Biochemist: What are we starting from?

The target is the core-binding domain of Chlamydia trachomatis serovar D tyrosine recombinase XerD: LFHKRLIEQFTIFLSVDRGISPLSVQAYCQDVLLFLQRASIEATDRINQESVFLFVEKCHKAKESETTLARRLIALKVFFHFLK

The starting binder is a nanobody: QVQLQESGGGLVQAGGSLRLSCAASGGTFNTYNMGWFRQAPGKEREFVAASDVLGIFTYYADSVRGRFTISRDNAKNTVYLEMNSLKPEDTAVYYCAALPLTGPFNLDPGAFDFWGQGTQVTVSS

Modelled complex:
Amino acid sequence: LFHKRLIEQFTIFLSVDRGISPLSVQAYCQDVLLFLQRASIEATDRINQESVFLFVEKCHKAKESETTLARRLIALKVFFHFLK
Amino acid sequence: QVQLQESGGGLVQAGGSLRLSCAASGGTFNTYNMGWFRQAPGKEREFVAASDVLGIFTYYADSVRGRFTISRDNAKNTVYLEMNSLKPEDTAVYYCAALPLTGPFNLDPGAFDFWGQGTQVTVSS
């Protein structure tokens, strides 16, 4: 429920405030959802540098390429701006 | 690995309704975008509908928009296709398919990693 509600708000931000296309919105939301899942985030006050380090560790453990990780981190930077 | 099993197919008169279900097991359902595809005899498999992991975004082929509704119940690991105002041209084997969250979002059948065995829908005039 927390993940869905937060992602819904993020989609509005991307679509309305940034004018990003629907397919790009889906791609950003997919990366952010993966972050929330892998870092076990259940509240916004748990989003910090430690949670990002855990996410990166989990991506490496899943043997994802550096190119894939870089794209996911770009999505997280946009998400973190939204959270401010 | 997720395993998918469709149910709810059958014979129905034109103008009727059916609800297809796709039960997922053997994997984490909440990490998959889910889609429905169909294949009529002698034709290529075609996209019907899709739902993202959270059920926030839904997508439909133009031929079914307004008549079919995709939904998912993550607590039951199940995705549904409610089919209304059925036409004979909807006759096909319907397949449920899963697209992992870790890959690019893509509605081409080649992007989906896991497939059910299909359920037959036959619409008579």

Structural biologist: Its CDR loops lie across the target's helices. In CDR2, Val53, Leu54, Ile56 and Phe57 cover target Lys4, Ile7, Glu8, Thr11, Val25 and Leu33. CDR1 hydrogen-bonds to target Gln30 and Gln37, and CDR3 to target Gln30 and Arg72. Numbering is sequential along each chain, and edits are always in the nanobody. All structures and binding effects here are computed, not measured. Each step is compared with the best design so far, the reference.

Biochemist: What does Asn30Arg/Asp52Asn/Leu54Ile do?

Structural biologist: It is disfavored by the calculation. Asn30 bonded through its backbone to target Gln37, Asp52 grazed target Gln26, and Leu54 rested on target Lys4, Ile7 and Leu33. Isoleucine branches nearer the backbone and might fit less well, but with no reliable pose, no edit can be singled out.

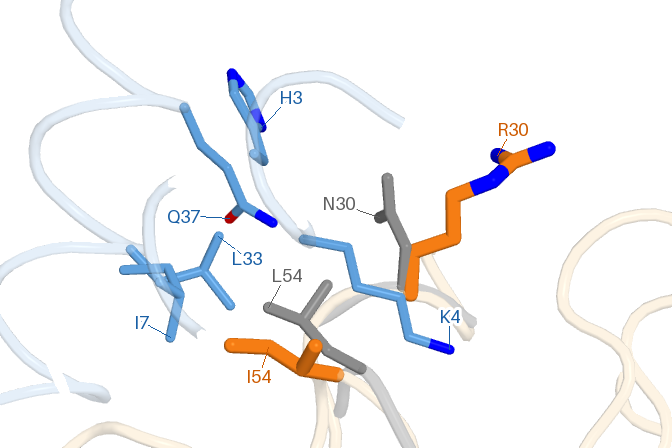
Leu54Ile and Asn30Arg, overlaid on the reference pose near target Lys4, Ile7, Leu33 and Gln37, with old side chains gray, new ones orange and target residues blue. Here and below, any dashes link polar atoms that lie close in one sampled model; the text follows the consensus of the predictions, so the two can differ.

Biochemist: And Thr31Asp/Asn33Asp/Thr102Ser?

Structural biologist: The calculation disfavors it, and the placement is uncertain. Thr31 brushed target Gln37, Asn33 bonded to target Gln30, and Thr102 met target Leu34 and Arg72. Adding negative charge to CDR1 may be costly, though that is only an inference.

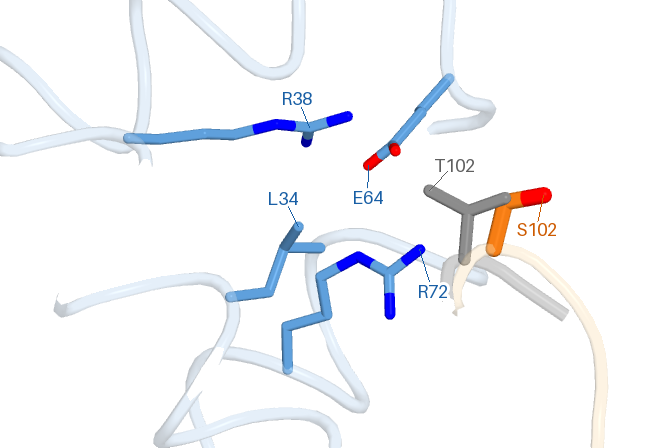
Thr102Ser, overlaid on the reference pose beside target Leu34 and Arg72.

Biochemist: What about Ile56Val alone?

Structural biologist: Disfavored, with no dependable pose. Ile56 lies against target Lys4, Ile7 and Glu8. Valine is just a carbon smaller, and the contacts don't explain the result.

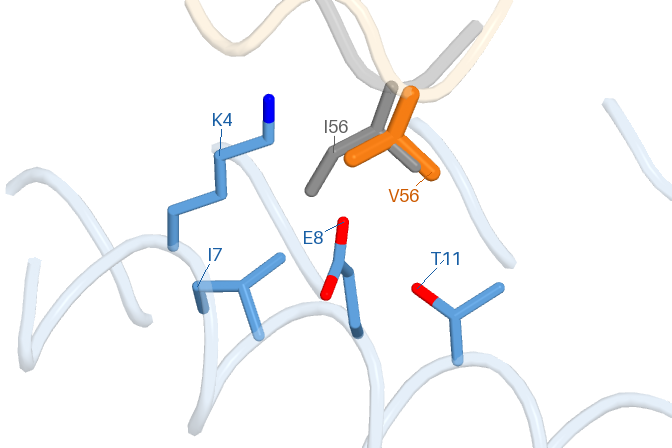
Ile56Val beside target Lys4, Ile7 and Glu8.

Biochemist: How does Asp52Leu/Leu99Ile/Thr102Glu fare?

Structural biologist: It is strongly favored and becomes the reference. Leu52 packs against target Gln26, which aspartate only grazed, and Val53 gains target Ile7, Cys29 and Gln30. Position 99 has no consistent contact before or after. Glu102 keeps the backbone bond to target Arg72 but leaves target Leu34. Leu54 also loses target Ile7, Leu101 target Leu34, and Phe105 target Gln26. Swapping a charge for a hydrophobic side chain plausibly seats CDR2 better, but the edits share the credit.

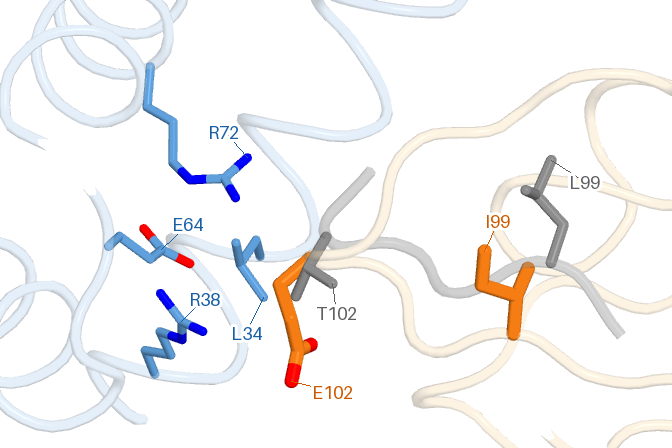
Thr102Glu and Leu99Ile, with target Leu34, Arg38, Glu64 and Arg72.

Biochemist: From there, Phe57Leu?

Structural biologist: The calculation strongly disfavors it. The ring now spans target Thr11, Val25, Gln26 and Cys29, whereas leucine reaches only Gln26. Being hydrophobic seems insufficient without the ring's breadth.

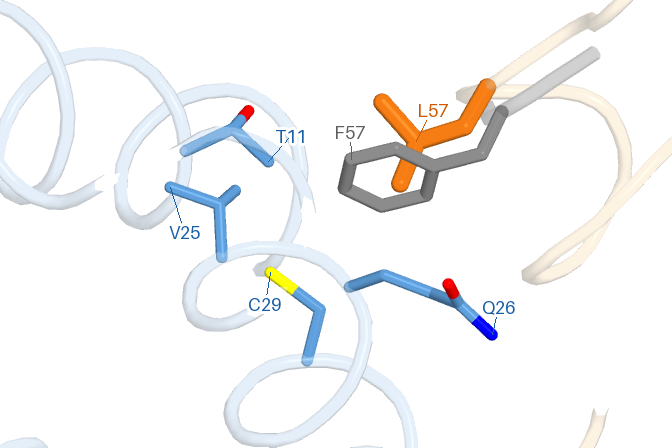
Phe57Leu with target Thr11, Val25, Gln26 and Cys29.

Biochemist: And Phe57Asn?

Structural biologist: Also strongly disfavored, this time without a trustworthy pose. A small polar amide is probably a poor cover for the patch the ring occupied.

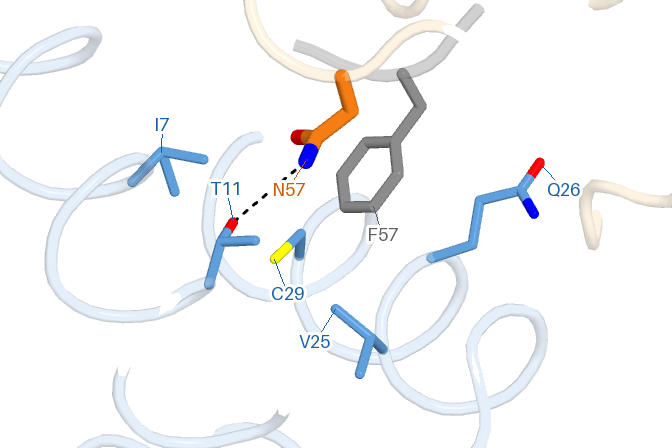
Phe57Asn near target Thr11, Val25, Gln26 and Cys29.

Biochemist: What happens with Asn30Ser/Leu54Gly/Phe57Leu?

Structural biologist: It is heavily disfavored, and no clear pose emerges. Glycine removes the side chain lying on target His3, Lys4 and Leu33. But Phe57Leu was very costly alone, so we learn little about the other edits.

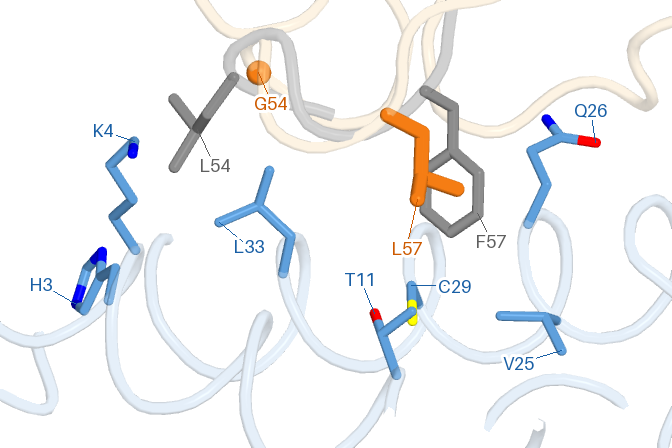
Phe57Leu and Leu54Gly with target His3, Lys4, Thr11, Val25 and Leu33.

Biochemist: How about Val53His?

Structural biologist: The calculation disfavors it. Histidine bonds to the backbone of target Gln26 and still touches target Cys29 and Gln30, but gives up target Ile7 and Leu33. Leu101 regains target Leu34, while Asn33 loses its bond to target Gln30. The new polar contact apparently doesn't repay those losses.

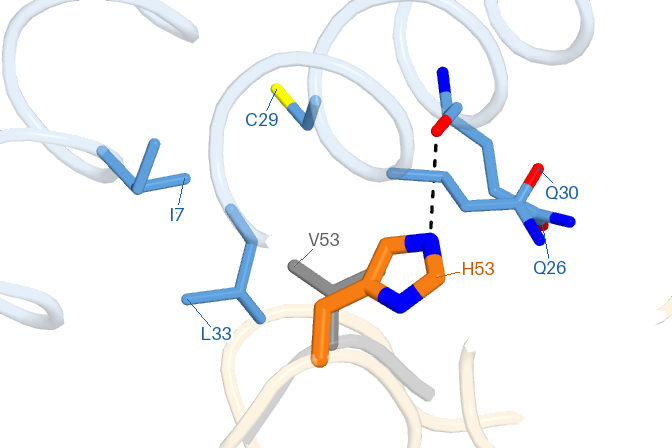
Val53His among target Ile7, Gln26, Cys29, Gln30 and Leu33.

Biochemist: And Asn30Lys/Thr31Asn/Leu101Thr?

Structural biologist: Disfavored by a wide margin. Lys30 keeps the backbone bond to target Gln37, and Asn31 adds a hydrogen bond there. Thr101 keeps its backbone bond to target Gln30 but, being shorter, misses target Leu33. Asn33 again lets go of target Gln30. Either loss could contribute.

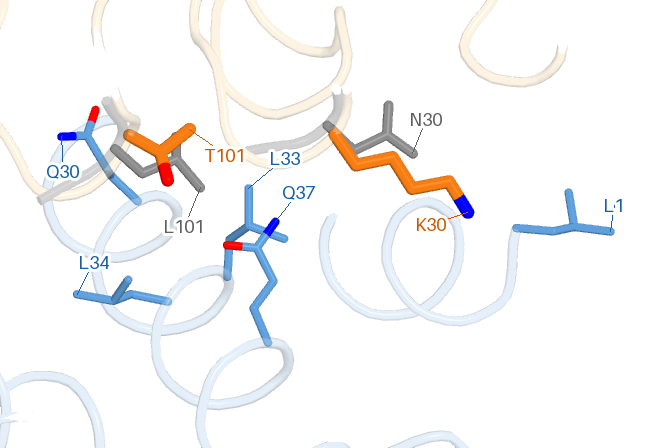
Leu101Thr and Asn30Lys near target Gln30, Leu33 and Gln37.

Biochemist: What does Asn33Asp/Leu54Gln/Phe57Ile give?

Structural biologist: It is strongly disfavored, and the nanobody sits differently. Asp33 trades target Gln30 for a salt bridge with target Lys77, Gln54 merely brushes target Lys84, and Ile57 lies on target Val52, Leu73, Leu76, Lys77 and Phe80. Changing these anchors together probably undermines the original fit.

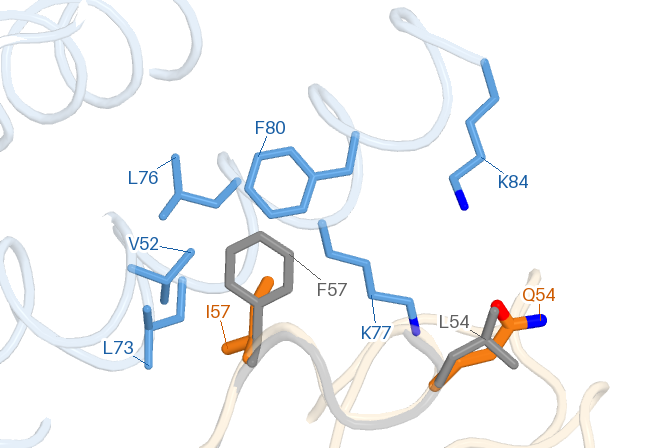
Phe57Ile and Leu54Gln, with the old binder overlaid on the new pose, near target Leu73, Lys77, Phe80 and Lys84.

Biochemist: What does Ile56Val do on this reference?

Structural biologist: The calculation is essentially indifferent, so the reference stands. Valine keeps target Lys4, Ile7 and Glu8, although Phe57 slips off target Thr11. Unlike the starting design, this background tolerates the trim.

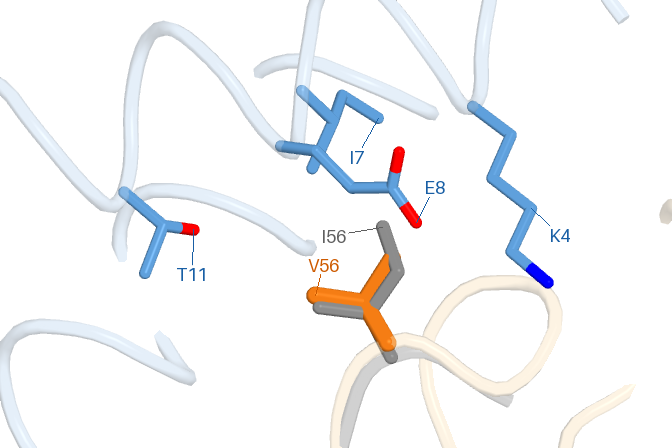
Ile56Val with target Lys4, Ile7, Glu8 and Thr11.

Biochemist: And Val53Ile/Leu54Arg/Leu101Gln?

Structural biologist: Strongly disfavored, with the pose unresolved. All three original side chains touched target Leu33. Putting charged and polar groups around that leucine is a likely cost, and arginine would also lie near target Lys4, but the edits aren't separated.

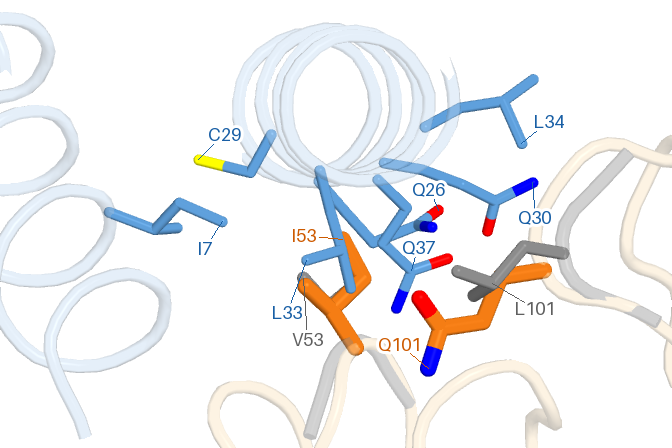
Val53Ile and Leu101Gln, overlaid on the reference pose near target Ile7, Gln30 and Leu33.

Biochemist: What about Glu102Ser?

Structural biologist: It is favored by the calculation and becomes the reference. Serine retains the backbone bond to target Arg72 and packs against target Leu34. Phe105 recovers target Gln26, while Val53 loses target Ile7. A small neutral residue may sit more easily here, since the backbone bond needs no charge.

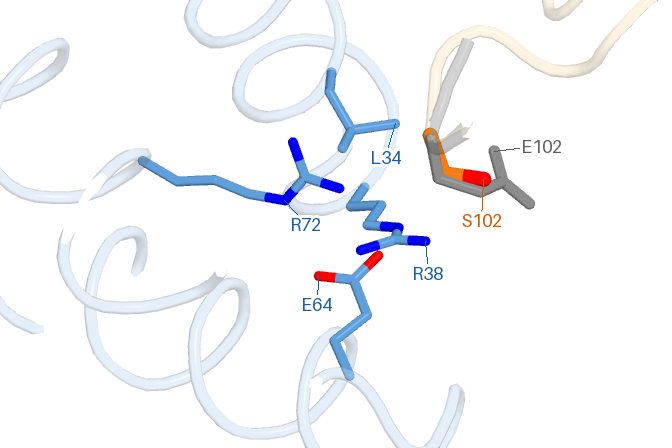
Glu102Ser beside target Leu34, Arg38, Glu64 and Arg72.

Biochemist: With serine in place, how does Ile56Val do?

Structural biologist: It makes no appreciable difference, and isn't kept. Either side chain covers target Lys4, Ile7 and Glu8, so the extra carbon seems dispensable here.

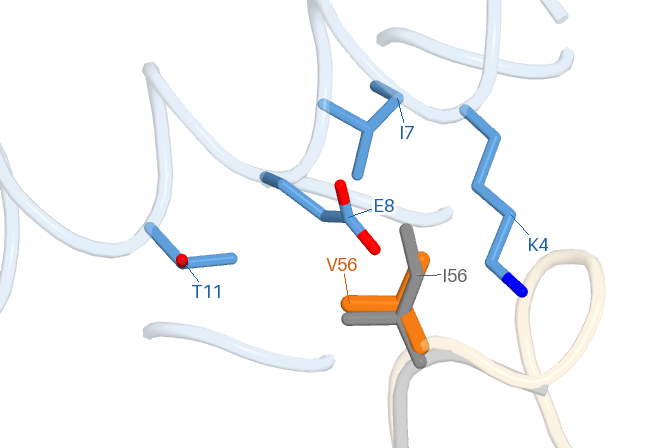
Ile56Val against target Lys4, Ile7 and Glu8.

Biochemist: And Asn30Ser/Ile56Val/Gly103Lys?

Structural biologist: The calculation favors it, and all three edits carry forward. Ser30 and Lys103 preserve the backbone bonds to target Gln37 and Gln30, respectively, and Val56 keeps the same neighbors. Ser102 loses target Leu34 and Phe105 loses target Gln26, so contacts don't explain the gain. Since Ile56Val alone was neutral, the benefit presumably involves one or both of the others.

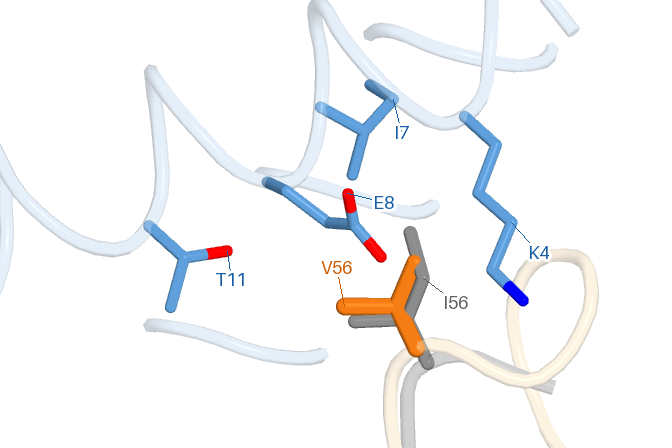
Ile56Val alongside target Lys4, Ile7, Glu8 and Thr11.

Biochemist: How does Val53Leu/Phe57Trp/Ser102Asp compare?

Structural biologist: It is disfavored. Leu53 adds target Ile7, but Trp57 loses target Cys29. Asp102 keeps its backbone bond, touches target Leu34 and forms a salt bridge with target Arg38, yet sits close to target Glu64, in a loop. That repulsion or the larger ring's fit might outweigh the additions.

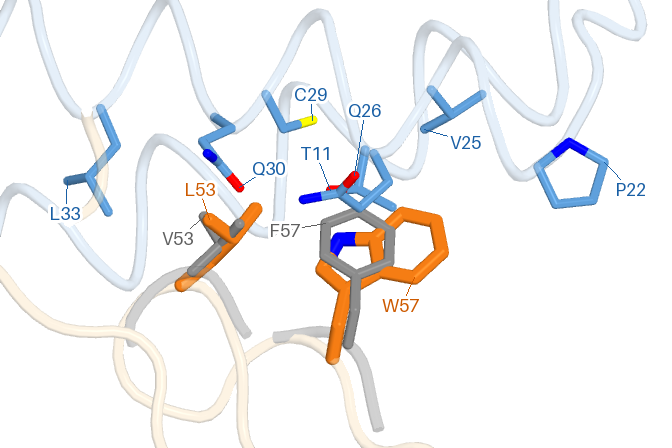
Val53Leu and Phe57Trp with target Thr11, Val25, Gln26, Cys29 and Leu33.

Biochemist: And Val53Trp/Val56Tyr/Tyr59Leu?

Structural biologist: The calculation strongly disfavors it and finds no convincing pose. Tyr59 only skimmed target Pro22 and Gln26, but both valines lay directly against the helices, where large rings could crowd the interface.

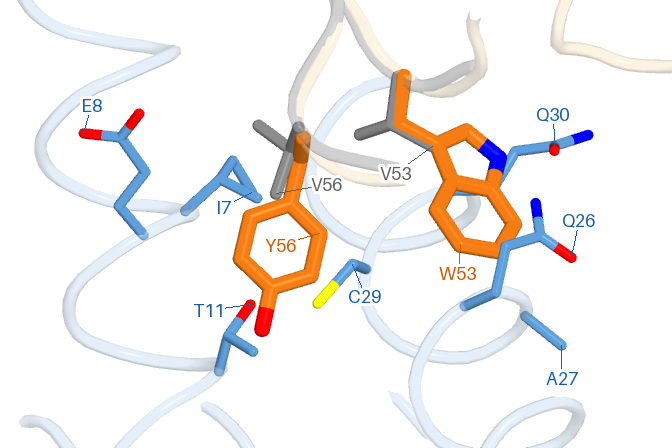
Val53Trp and Val56Tyr, overlaid on the reference pose near target Ile7, Glu8, Cys29 and Gln30.

Biochemist: Which design comes out best overall?

Structural biologist: The one carrying Asn30Ser/Asp52Leu/Ile56Val/Leu99Ile/Thr102Ser/Gly103Lys. It is strongly favored over the start, and its modelled interface is confident.

Its sequence is: QVQLQESGGGLVQAGGSLRLSCAASGGTFSTYNMGWFRQAPGKEREFVAASLVLGVFTYYADSVRGRFTISRDNAKNTVYLEMNSLKPEDTAVYYCAAIPLSKPFNLDPGAFDFWGQGTQVTVSS

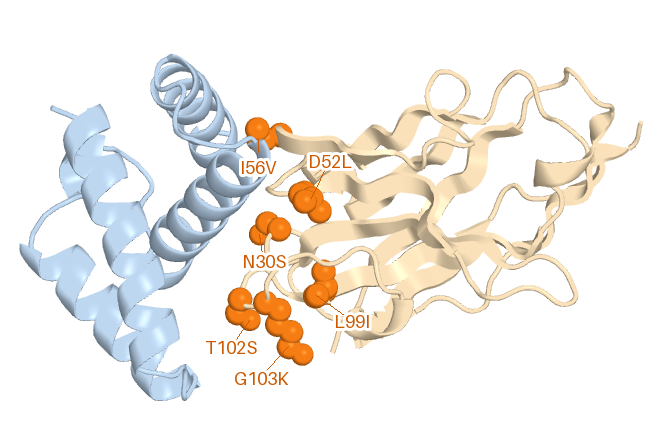
The whole final complex, with the target pale blue, the nanobody pale orange and side chains that differ from the start as orange spheres.

Biochemist: So what does this target want from a binder?

Structural biologist: The predictions favor a hydrophobic CDR2 of well-matched sizes. The clearest case is Phe57, over target Thr11, Val25, Gln26 and Cys29, where leucine and asparagine each fall far short. Val53, Leu54 and CDR3's Leu101 surround target Leu33, and valine or isoleucine at 56 covers target Ile7 in the improved designs. Leu52 against target Gln26 belongs to the largest gain, though it was never changed alone.

Among polar contacts, they favor keeping Asn33's bond to target Gln30, along with the backbone bonds from position 30 to target Gln37, from 101 and 103 to target Gln30, and from 102 to target Arg72. At 102, small neutral serine is preferred to glutamate.

They argue against shrinking Phe57 or putting histidine at 53. Less certainly, since these edits came in groups, they discourage bulky rings at 53 and 56, polar replacements at 54 and 101, and aspartate at 33. A new hydrogen bond or salt bridge seems a poor trade for established packing.